# Shaping a Minibinder Against a Death-on-Curing Protein

A tryptophan sat near the middle of the binding site, among helical leucines and isoleucines, with arginines, lysines and a stretch of accessible backbone nearby. The site belonged to a Death-on-curing family protein from *Paucilactobacillus*, and the starting design was a helical minibinder of 72 residues.

Target sequence: MNNIIYLTADIVIAINHQIVEINGVPKQKASIKDSKALESLIALPKQTSFGQELYPSMSAKAAIIFIKIIKKHVFADANKRTAVISLLWFLRKNNYNLNVNQKQLADYTLLIAKTDDNQLNYNNIIRWIDERISKTV

Starting binder sequence: QMSSKELKEEIEKLIEEAEEIIENGEDEKKFIPYVQELFVVLIDYALDKNANWSLVKRAFNVAIAELDDIVD

The predicted pose of the binder on its target:
């Protein structure tokens, strides 16, 4: 997994800002509710414990970012759509296609959003992504 | 690394392809790969200090139009 291109806070903020601006939501400067939480979640894909990555696979890295953007509500608006676009960006920047249609992606995003944090099965979400990605190179 | 001009041209091409997919009603697995590519190019372009923001807004609108069912 060397040479992975990761999301940065600036990229995620730019994504959220464009979604909010397209929808015509006023008060653009109030889009971030918790900038510290954003910096923390952006660091998660690289997190290690006892010298080993907690999220070693591409699908695991993608999953943790996707879940945390949905659940942590770091933005005032459009957290789910920000999560979807961030997921798509991360996978494609690293040469993976996500092989789903829009309904599958939307339904799964809503399922994660509606599931209580203590009921989320991270391994199932990682597998869902892993089964649906393919490397383009 | 693509130049600002190259990014602009690629965005315009990807917008046209995405609009054709939407117009023709093709909702197979082809649309998400196009949206992925568009977002990569678009985000790189949007972070460029010389970005054409009118194009950025149009590209985002095309790309997320089919994701409107996702409600925060």
């Amino acid at each position: 997994m060397n040479n992975i291109i990761y999301l940065t806070a600036d990229i995620v903020i730019a994504i959220n800002h464009q979604i909010v601006e397209i929808n015509g939501v006023p008060k653009q400067k109030a889009s971030i509710k918790d900038s510290k939480a954003l910096e923390s979640l952006i660091a998660l894909p690289k997190q290690t414990s006892f010298g080993q990555e907690l999220y070693p696979s591409m699908s695991a890295k993608a999953a943790i970012i996707f879940i945390k953007i949905i659940k942590k509500h770091v933005f005032a608006d459009a957290n789910k759509r920000t999560a979807v676009i961030s997921l798509l960006w991360f996978l494609r920047k690293n040469n993976y296609n996500l092989n789903v249609n829009q309904k599958q992606l939307a339904d799964y995003t809503l399922l994660i959003a509606k599931t209580d944090d203590n009921q989320l099965n991270y391994n199932n979400i990682i597998r869902w992504i892993d089964e649906r990605i393919s490397k383009t190179v | 690394q693509m130049s600002s001009k190259e990014l602009k041209e690629e965005i315009e091409k990807l917008i046209e392809e995405a609009e054709e997919i939407i117009e023709n009603g093709e909702d197979e697995k082809k649309f998400i790969p196009y949206v992925q590519e568009l977002f990569v190019v678009l985000i790189d372009y949007a972070l460029d200090k010389n970005a054409n923001w009118s194009l950025v807004k149009r590209a985002f609108n095309v790309a997320i139009a089919e994701l409107d069912d996702i409600v925060d």

None of these binders was made or tested; all structures and binding effects were computed.

The binder's second helix lay across the target's Trp89, its third helix reached the target's Gln18 and Ile22, and its tail ran past the target's Lys80. Each set of mutations was made in the best binder so far, called the working design, and compared with it.

## Design 1

Predicted affinity after mutating isoleucine 32 to tyrosine and phenylalanine 60 to valine stood below that of the starting design. Ile32 had rested against the target's Leu98 and Val100 through Gln102, and Phe60 against the target's Gln18 and Ile22. The variant could not be placed reliably, so either crowding at one position or lost bulk at the other might have been responsible. Both mutations were dropped.

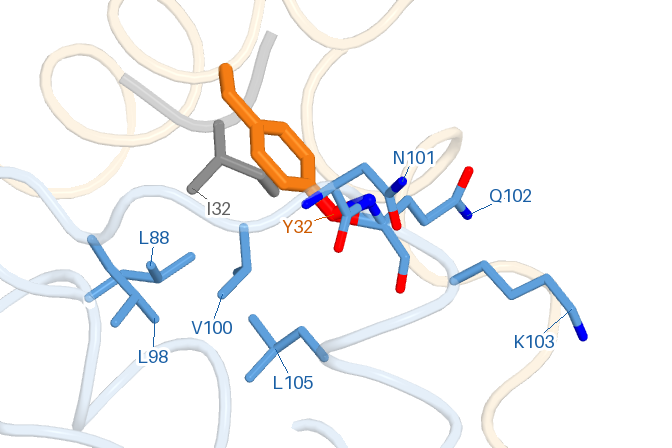
Isoleucine 32 (gray) to tyrosine (orange), with target residues including Leu98, Val100 and Gln102 in blue. Throughout, dashed lines are the polar contacts of just the one model drawn; the text goes by what most predictions agree on, which may be fewer bonds.

## Design 2

With proline 33 changed to asparagine and valine 62 to phenylalanine, the modelled affinity appeared higher. Pro33 had only grazed the target's Asn97 and Leu98, whereas Asn33 packed against Asn97. Position 62 made no lasting contact in either form. The binder's Lys57 gained a salt bridge to the target's Glu21, and the binder's Ile64 shifted from target Ile22 to Ile19. Neither mutation could be credited alone, and both entered the working design.

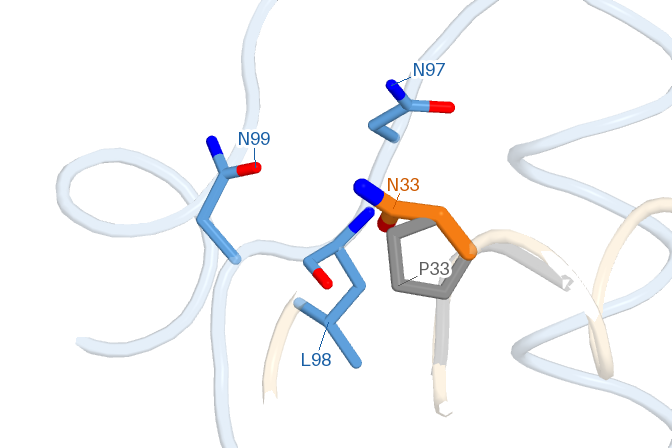
Proline 33 to asparagine, beside target Asn97, Leu98 and Asn99.

## Design 3

The lysine 29 to isoleucine variant was expected to bind less tightly than the working design. Lys29 had lain along the target's Asn99, Val100 and Asn101, but the shorter, branched isoleucine reached only Asn99. The binder's Gln36 also lost hydrogen bonds to the backbone of target Leu88 and Tyr96, suggesting that lysine's reach helped seat this helix. Lysine stayed.

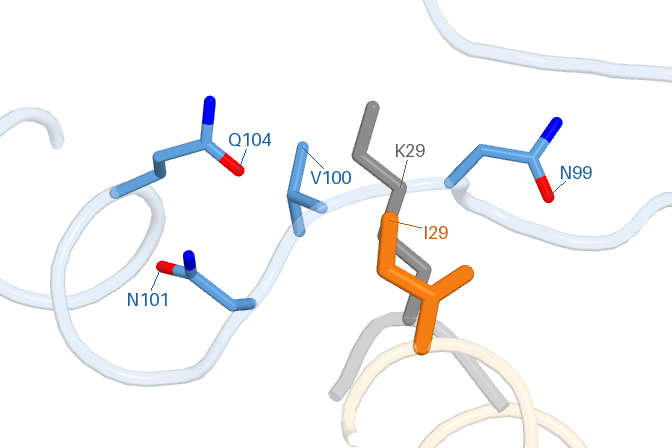
Lysine 29 to isoleucine, near target Asn99, Val100 and Asn101.

## Design 4

Following mutation of glutamate 28 to isoleucine and leucine 47 to isoleucine, the binder was predicted to bind far more weakly. Glu28 had only brushed the target's Val100 and Asn101, and Leu47 had no stable partner. No dependable complex emerged, and such sparse contacts did not explain the loss. The pair was discarded.

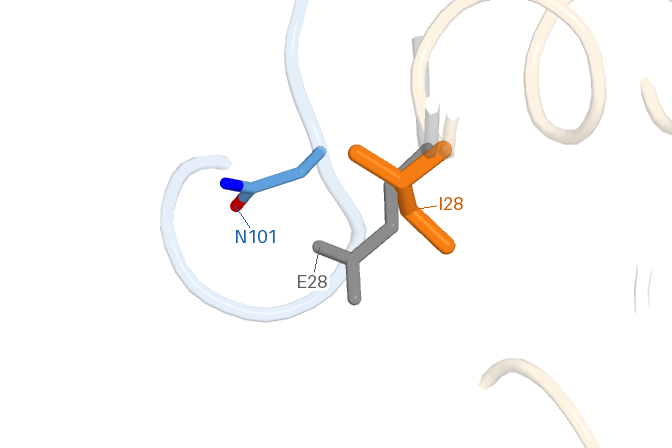
Glutamate 28 to isoleucine, near target Asn101.

## Design 5

Mutating isoleucine 64 to proline severely impaired computed binding. Ile64 had made hydrophobic contacts with the target's Ile19 and Ile85, and the variant had no reliable placement. Proline, which cannot donate a backbone hydrogen bond, probably distorted the third helix while also removing that packing. Isoleucine was retained.

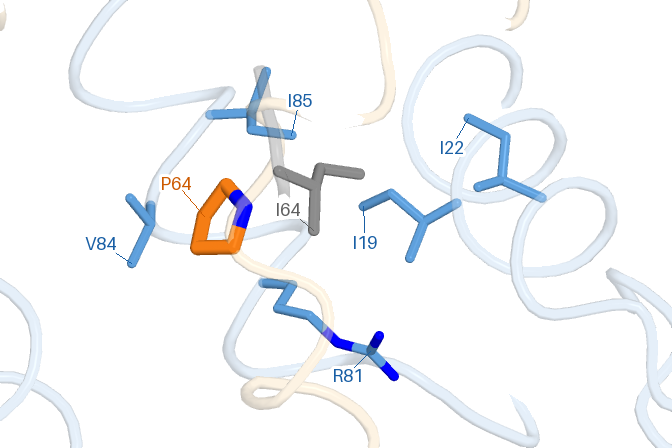
Isoleucine 64 to proline, overlaid on the earlier complex with target Ile19, Ile22 and Ile85.

## Design 6

For this binder, changing asparagine 33 to aspartate and aspartate 44 to glycine greatly hindered predicted binding. Asn33 had packed against the target's Asn97, and Asp44 had formed a salt bridge with the target's Lys93. The variant's position was uncertain. A new charge at the interface or a helix loosened by glycine could have been the cause, and neither mutation was kept.

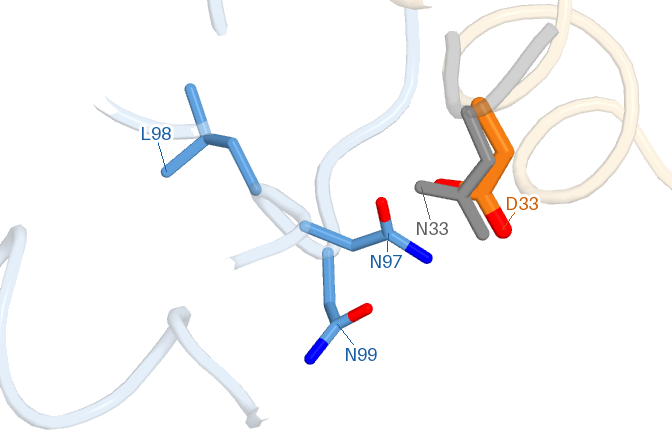
Asparagine 33 to aspartate, beside target Asn97, Leu98 and Asn99.

## Design 7

Computed affinity after mutating aspartate 69 to leucine stood above that of the working design. In the binder's tail, Asp69 had scarcely reached the target's Gln102. Leu69 instead settled against the target's Arg81, Val84 and Ala106. Covering this largely nonpolar patch probably outweighed the loss of the salt bridge from binder Lys57 to target Glu21. Leucine was carried forward.

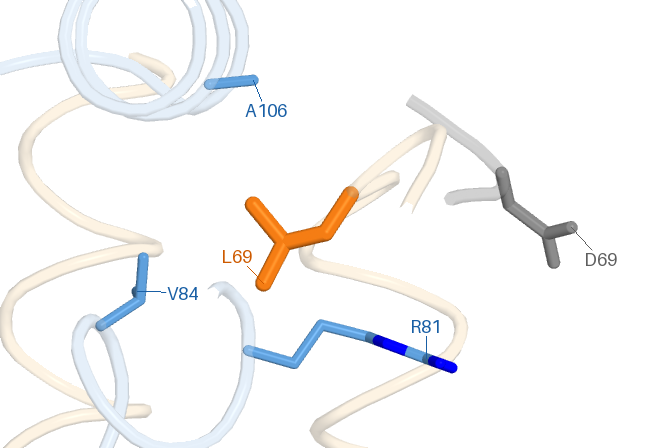
Aspartate 69 to leucine, overlaid on the new complex with target Arg81, Val84 and Ala106.

## Design 8

With alanine 46 changed to leucine and valine 71 to proline, predicted affinity seemed higher. Ala46 had no regular contact, while Leu46 just reached the target's Ala14 and Gln18. Val71 had skimmed the target's Lys80, and Pro71 skimmed both Lys80 and Arg81. These light contacts explained little, although proline may have stiffened the tail usefully. Both mutations were kept.

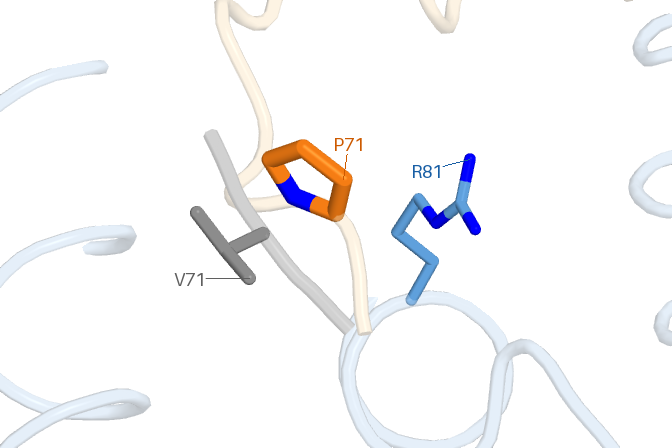
Valine 71 to proline, beside target Arg81.

## Design 9

The aspartate 72 to histidine variant was expected to bind less tightly. The terminal Asp72 had hydrogen-bonded to the backbone of target Ala78, Asn79 and Lys80 and formed a salt bridge with Lys80, despite the like charge of target Asp77 nearby. His72 held no lasting contact, perhaps because its ring fitted poorly against this loop. The mutation was rejected.

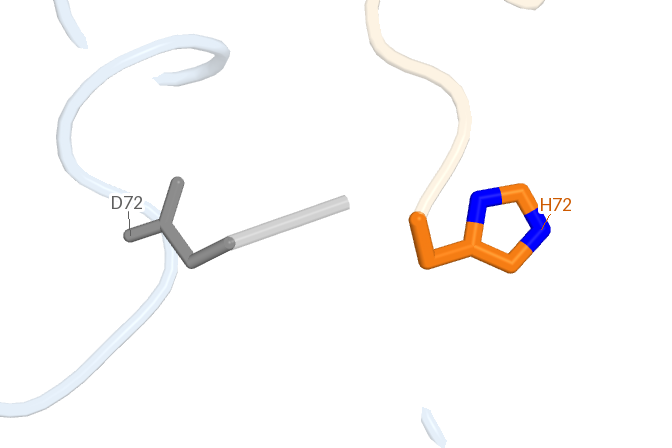
Aspartate 72 to histidine, overlaid on the variant's complex, with no target residue near enough to draw.

## Design 10

Following mutation of leucine 47 to valine, the binder bound more weakly in the prediction. Both side chains made only glancing contact with the target's Ile11, and the binder's Leu46 even gained packing against target Gln18. The contacts did not account for the result, though valine's lower preference for helices may have contributed. Leucine remained.

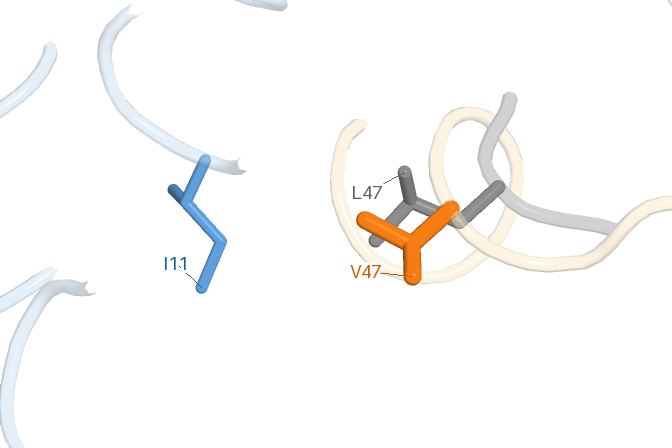
Leucine 47 to valine, beside target Ile11.

## Design 11

Introducing glutamine 36 to glutamate and glutamate 66 to alanine sharply impaired modelled binding, leaving no trustworthy complex. Gln36 had hydrogen-bonded to the backbone of target Leu88, Tyr96 and Leu98, while Glu66 had hardly met target Gln102. Glutamate keeps glutamine's shape but cannot normally donate hydrogen bonds to backbone carbonyls. That made position 36 the likelier cause, although it was not changed alone. Both mutations were dropped.

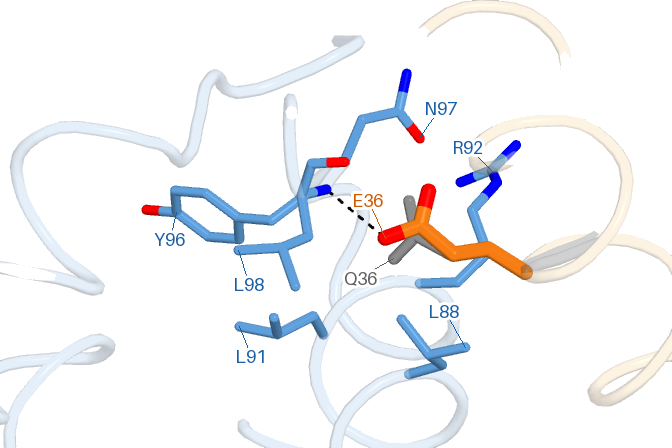
Glutamine 36 to glutamate, among target Leu88, Arg92, Tyr96 and Leu98.

## Design 12

For this binder, aspartate 68 to serine was roughly neutral for predicted binding. Asp68 had grazed the target's Ala106, whereas Ser68 made a backbone hydrogen bond to the target's Gln102. The binder's residues 67 and 69 also gained contacts with Gln102, but its Phe31 lost one. The gains and loss may have offset each other, and the working design was unchanged.

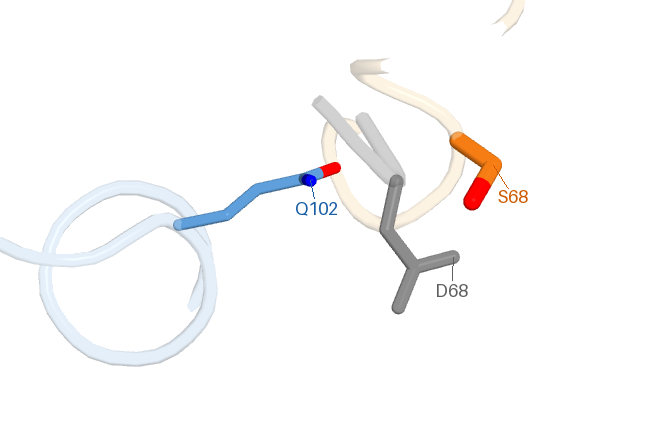
Aspartate 68 to serine, beside target Gln102.

## Design 13

Predicted affinity after mutating phenylalanine 60 to leucine and leucine 69 to methionine stood far below that of the working design. Leu60 preserved phenylalanine's contacts with the target's Gln18 and Ile22, but Met69 lost leucine's hold on the target's Arg81 and Val84. This pointed toward the more flexible methionine, without clearing the smaller side chain at position 60. Neither was adopted.

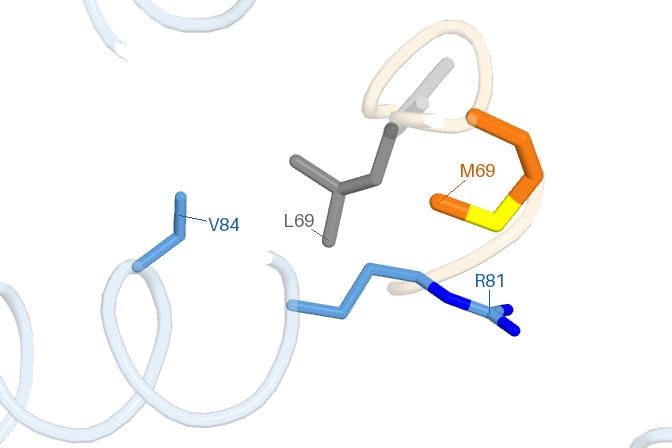
Leucine 69 to methionine, near target Arg81 and Val84.

## Design 14

With leucine 67 changed to methionine and aspartate 72 to asparagine, computed affinity appeared higher. Met67 packed against the target's Leu88, which Leu67 had only brushed. Asn72 gave up the salt bridge to target Lys80 but escaped the like charge of target Asp77. It hydrogen-bonded to target Asn23, and its backbone paired with that of target Asn79 and Lys80. A compact polar residue thus seemed to suit this loop even without a charge. The two mutations shared the credit and were carried forward.

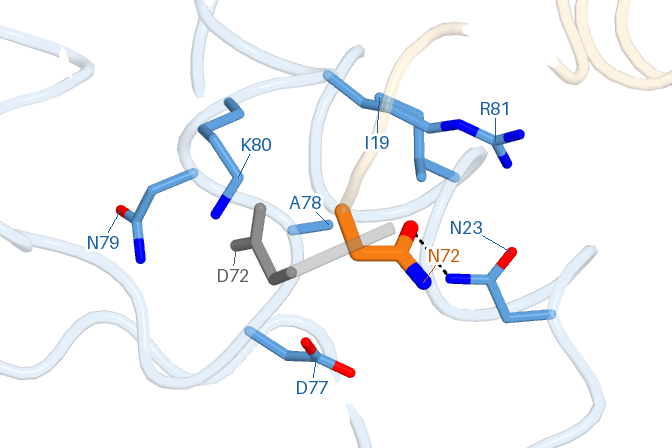
Aspartate 72 to asparagine, with target Asn23 and Asp77 through Arg81.

## Design 15

The variant combining glutamine 36 to aspartate with leucine 47 to tyrosine was expected to bind much less tightly. Gln36 had supplied its backbone-directed hydrogen bonds, and Leu47 had by now packed against the target's Asp10 and Ile11. No reliable arrangement was found. Aspartate is shorter than glutamine and lacks its donor group, but tyrosine's bulk might also have interfered. Both were discarded.

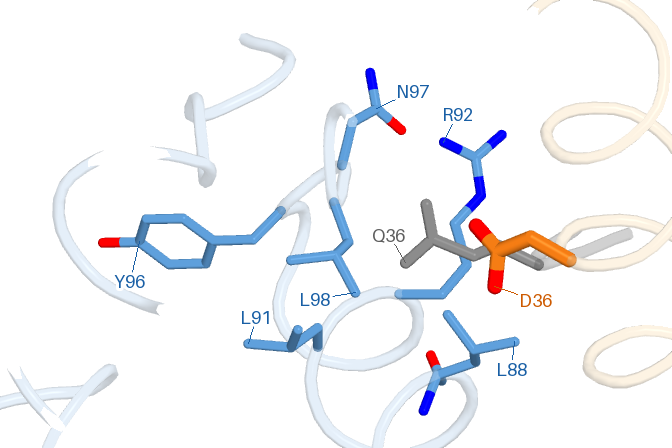
Glutamine 36 to aspartate, among target Leu88, Arg92, Tyr96 and Leu98.

## Design 16

Following mutation of glutamine 36 to histidine and asparagine 61 to lysine, modelled binding was far weaker, and the binder's placement was uncertain. Histidine can donate hydrogen bonds, but its rigid ring probably could not reproduce glutamine's geometry against the target backbone. Asn61 had packed against the target's Ile22, so lysine there may also have hurt. The working design stood.

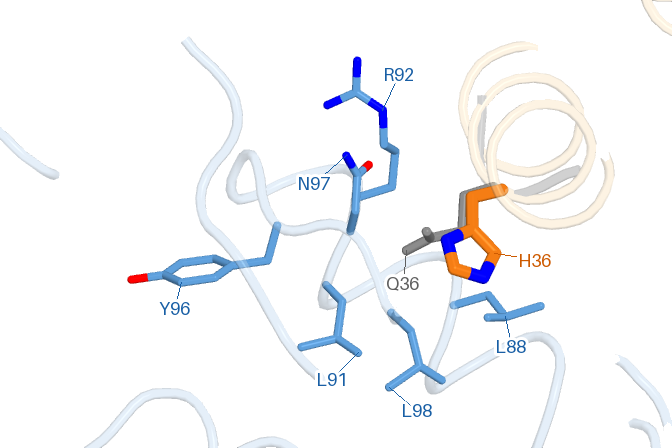
Glutamine 36 to histidine, near target Leu88, Tyr96 and Leu98.

## Design 17

When introduced into the second helix, aspartate 44 to proline improved predicted binding. Asp44 had formed a salt bridge with the target's Lys93, whereas Pro44 had no consistent contact. Elsewhere, the binder's Asn61 gained a hydrogen bond to target Gln18, and its Lys57 lost an intermittent pairing with target Glu21. Proline may have bent the helix favorably, but the contacts offered no clear explanation. The mutation was kept.

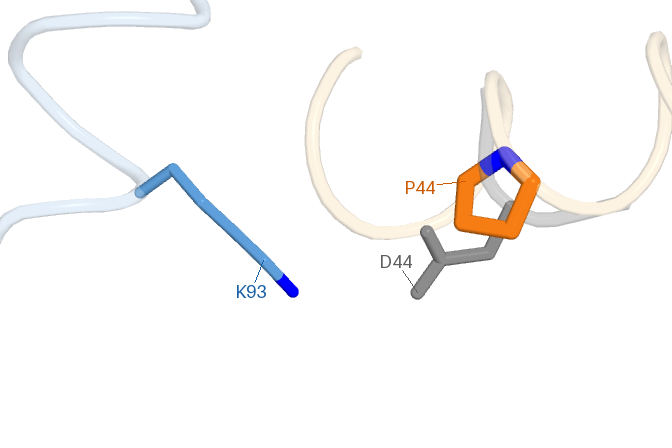
Aspartate 44 to proline, near target Lys93.

## Design 18

For this binder, isoleucine 32 to glutamine together with asparagine 72 to histidine greatly hindered computed binding. Ile32 had packed against the target's Val100 through Gln102, and Asn72 had paired with the backbone of target Asn79 and Lys80. The variant could not be positioned with confidence. Histidine 72 had already fared poorly alone, and polar glutamine may have weakened the packing at position 32. Neither was kept.

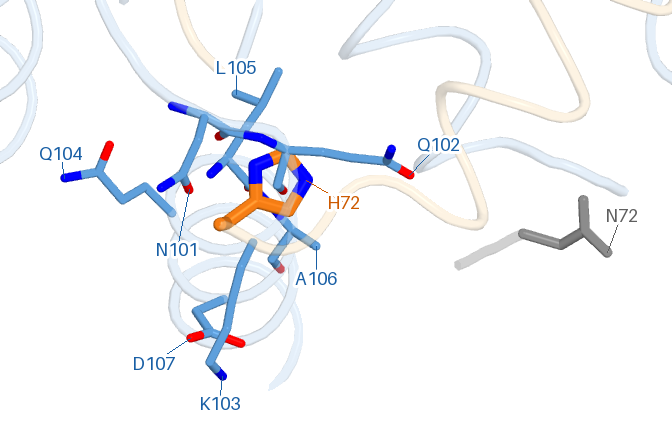
Asparagine 72 to histidine, overlaid on the earlier complex with target Asn101 through Asp107.

## What the target asked of a binder

Design 17 was the best overall, with a confidently modelled interface and much better predicted binding than the start. It carried Asn33, Pro44, Leu46, Phe62, Met67, Leu69, Pro71 and Asn72.

Final binder sequence: QMSSKELKEEIEKLIEEAEEIIENGEDEKKFINYVQELFVVLIPYLLDKNANWSLVKRAFNFAIAEMDLIPN

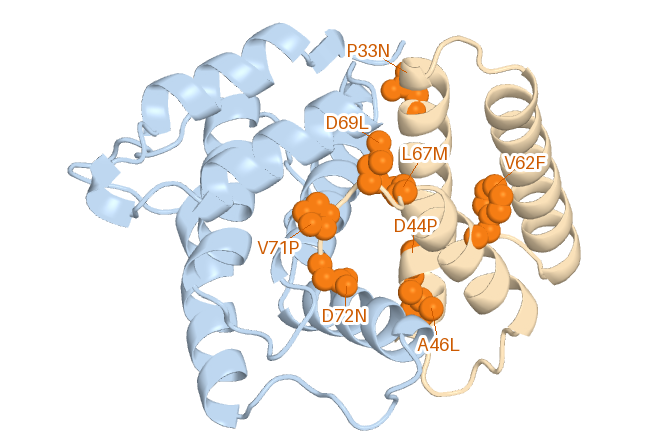
The final complex, with the target pale blue, the binder pale orange and the mutated side chains as orange spheres.

The predictions favored a hydrophobic core. Binder Phe39 and Ile43, never varied, covered target Ile11, Ile15, Ile85, Leu88 and Trp89, with binder Leu47, Phe60 and Ile64 extending the packing. Beside this core, they favored glutamine at binder position 36 to hydrogen-bond with the target backbone, supported by a long Lys29 and a nonpolar Ile32 along the target's Asn99 to Gln102 loop.

In the tail, they favored leucine at position 69, which finally lay against target Gln102 and Lys103 while binder Ile70 covered target Val84 and Ala106. A compact polar residue at position 72 suited the target's Asn79 and Lys80. Salt bridges to target Glu21, Lys80 and Lys93 appeared dispensable, although the one from binder Glu37 to target Arg92 remained.

The predictions argued against isoleucine at position 29, valine at 47, proline at 64 and histidine at 72. Every variant that replaced Ile32, Gln36 or Phe60 also fared worse, though always alongside a second mutation.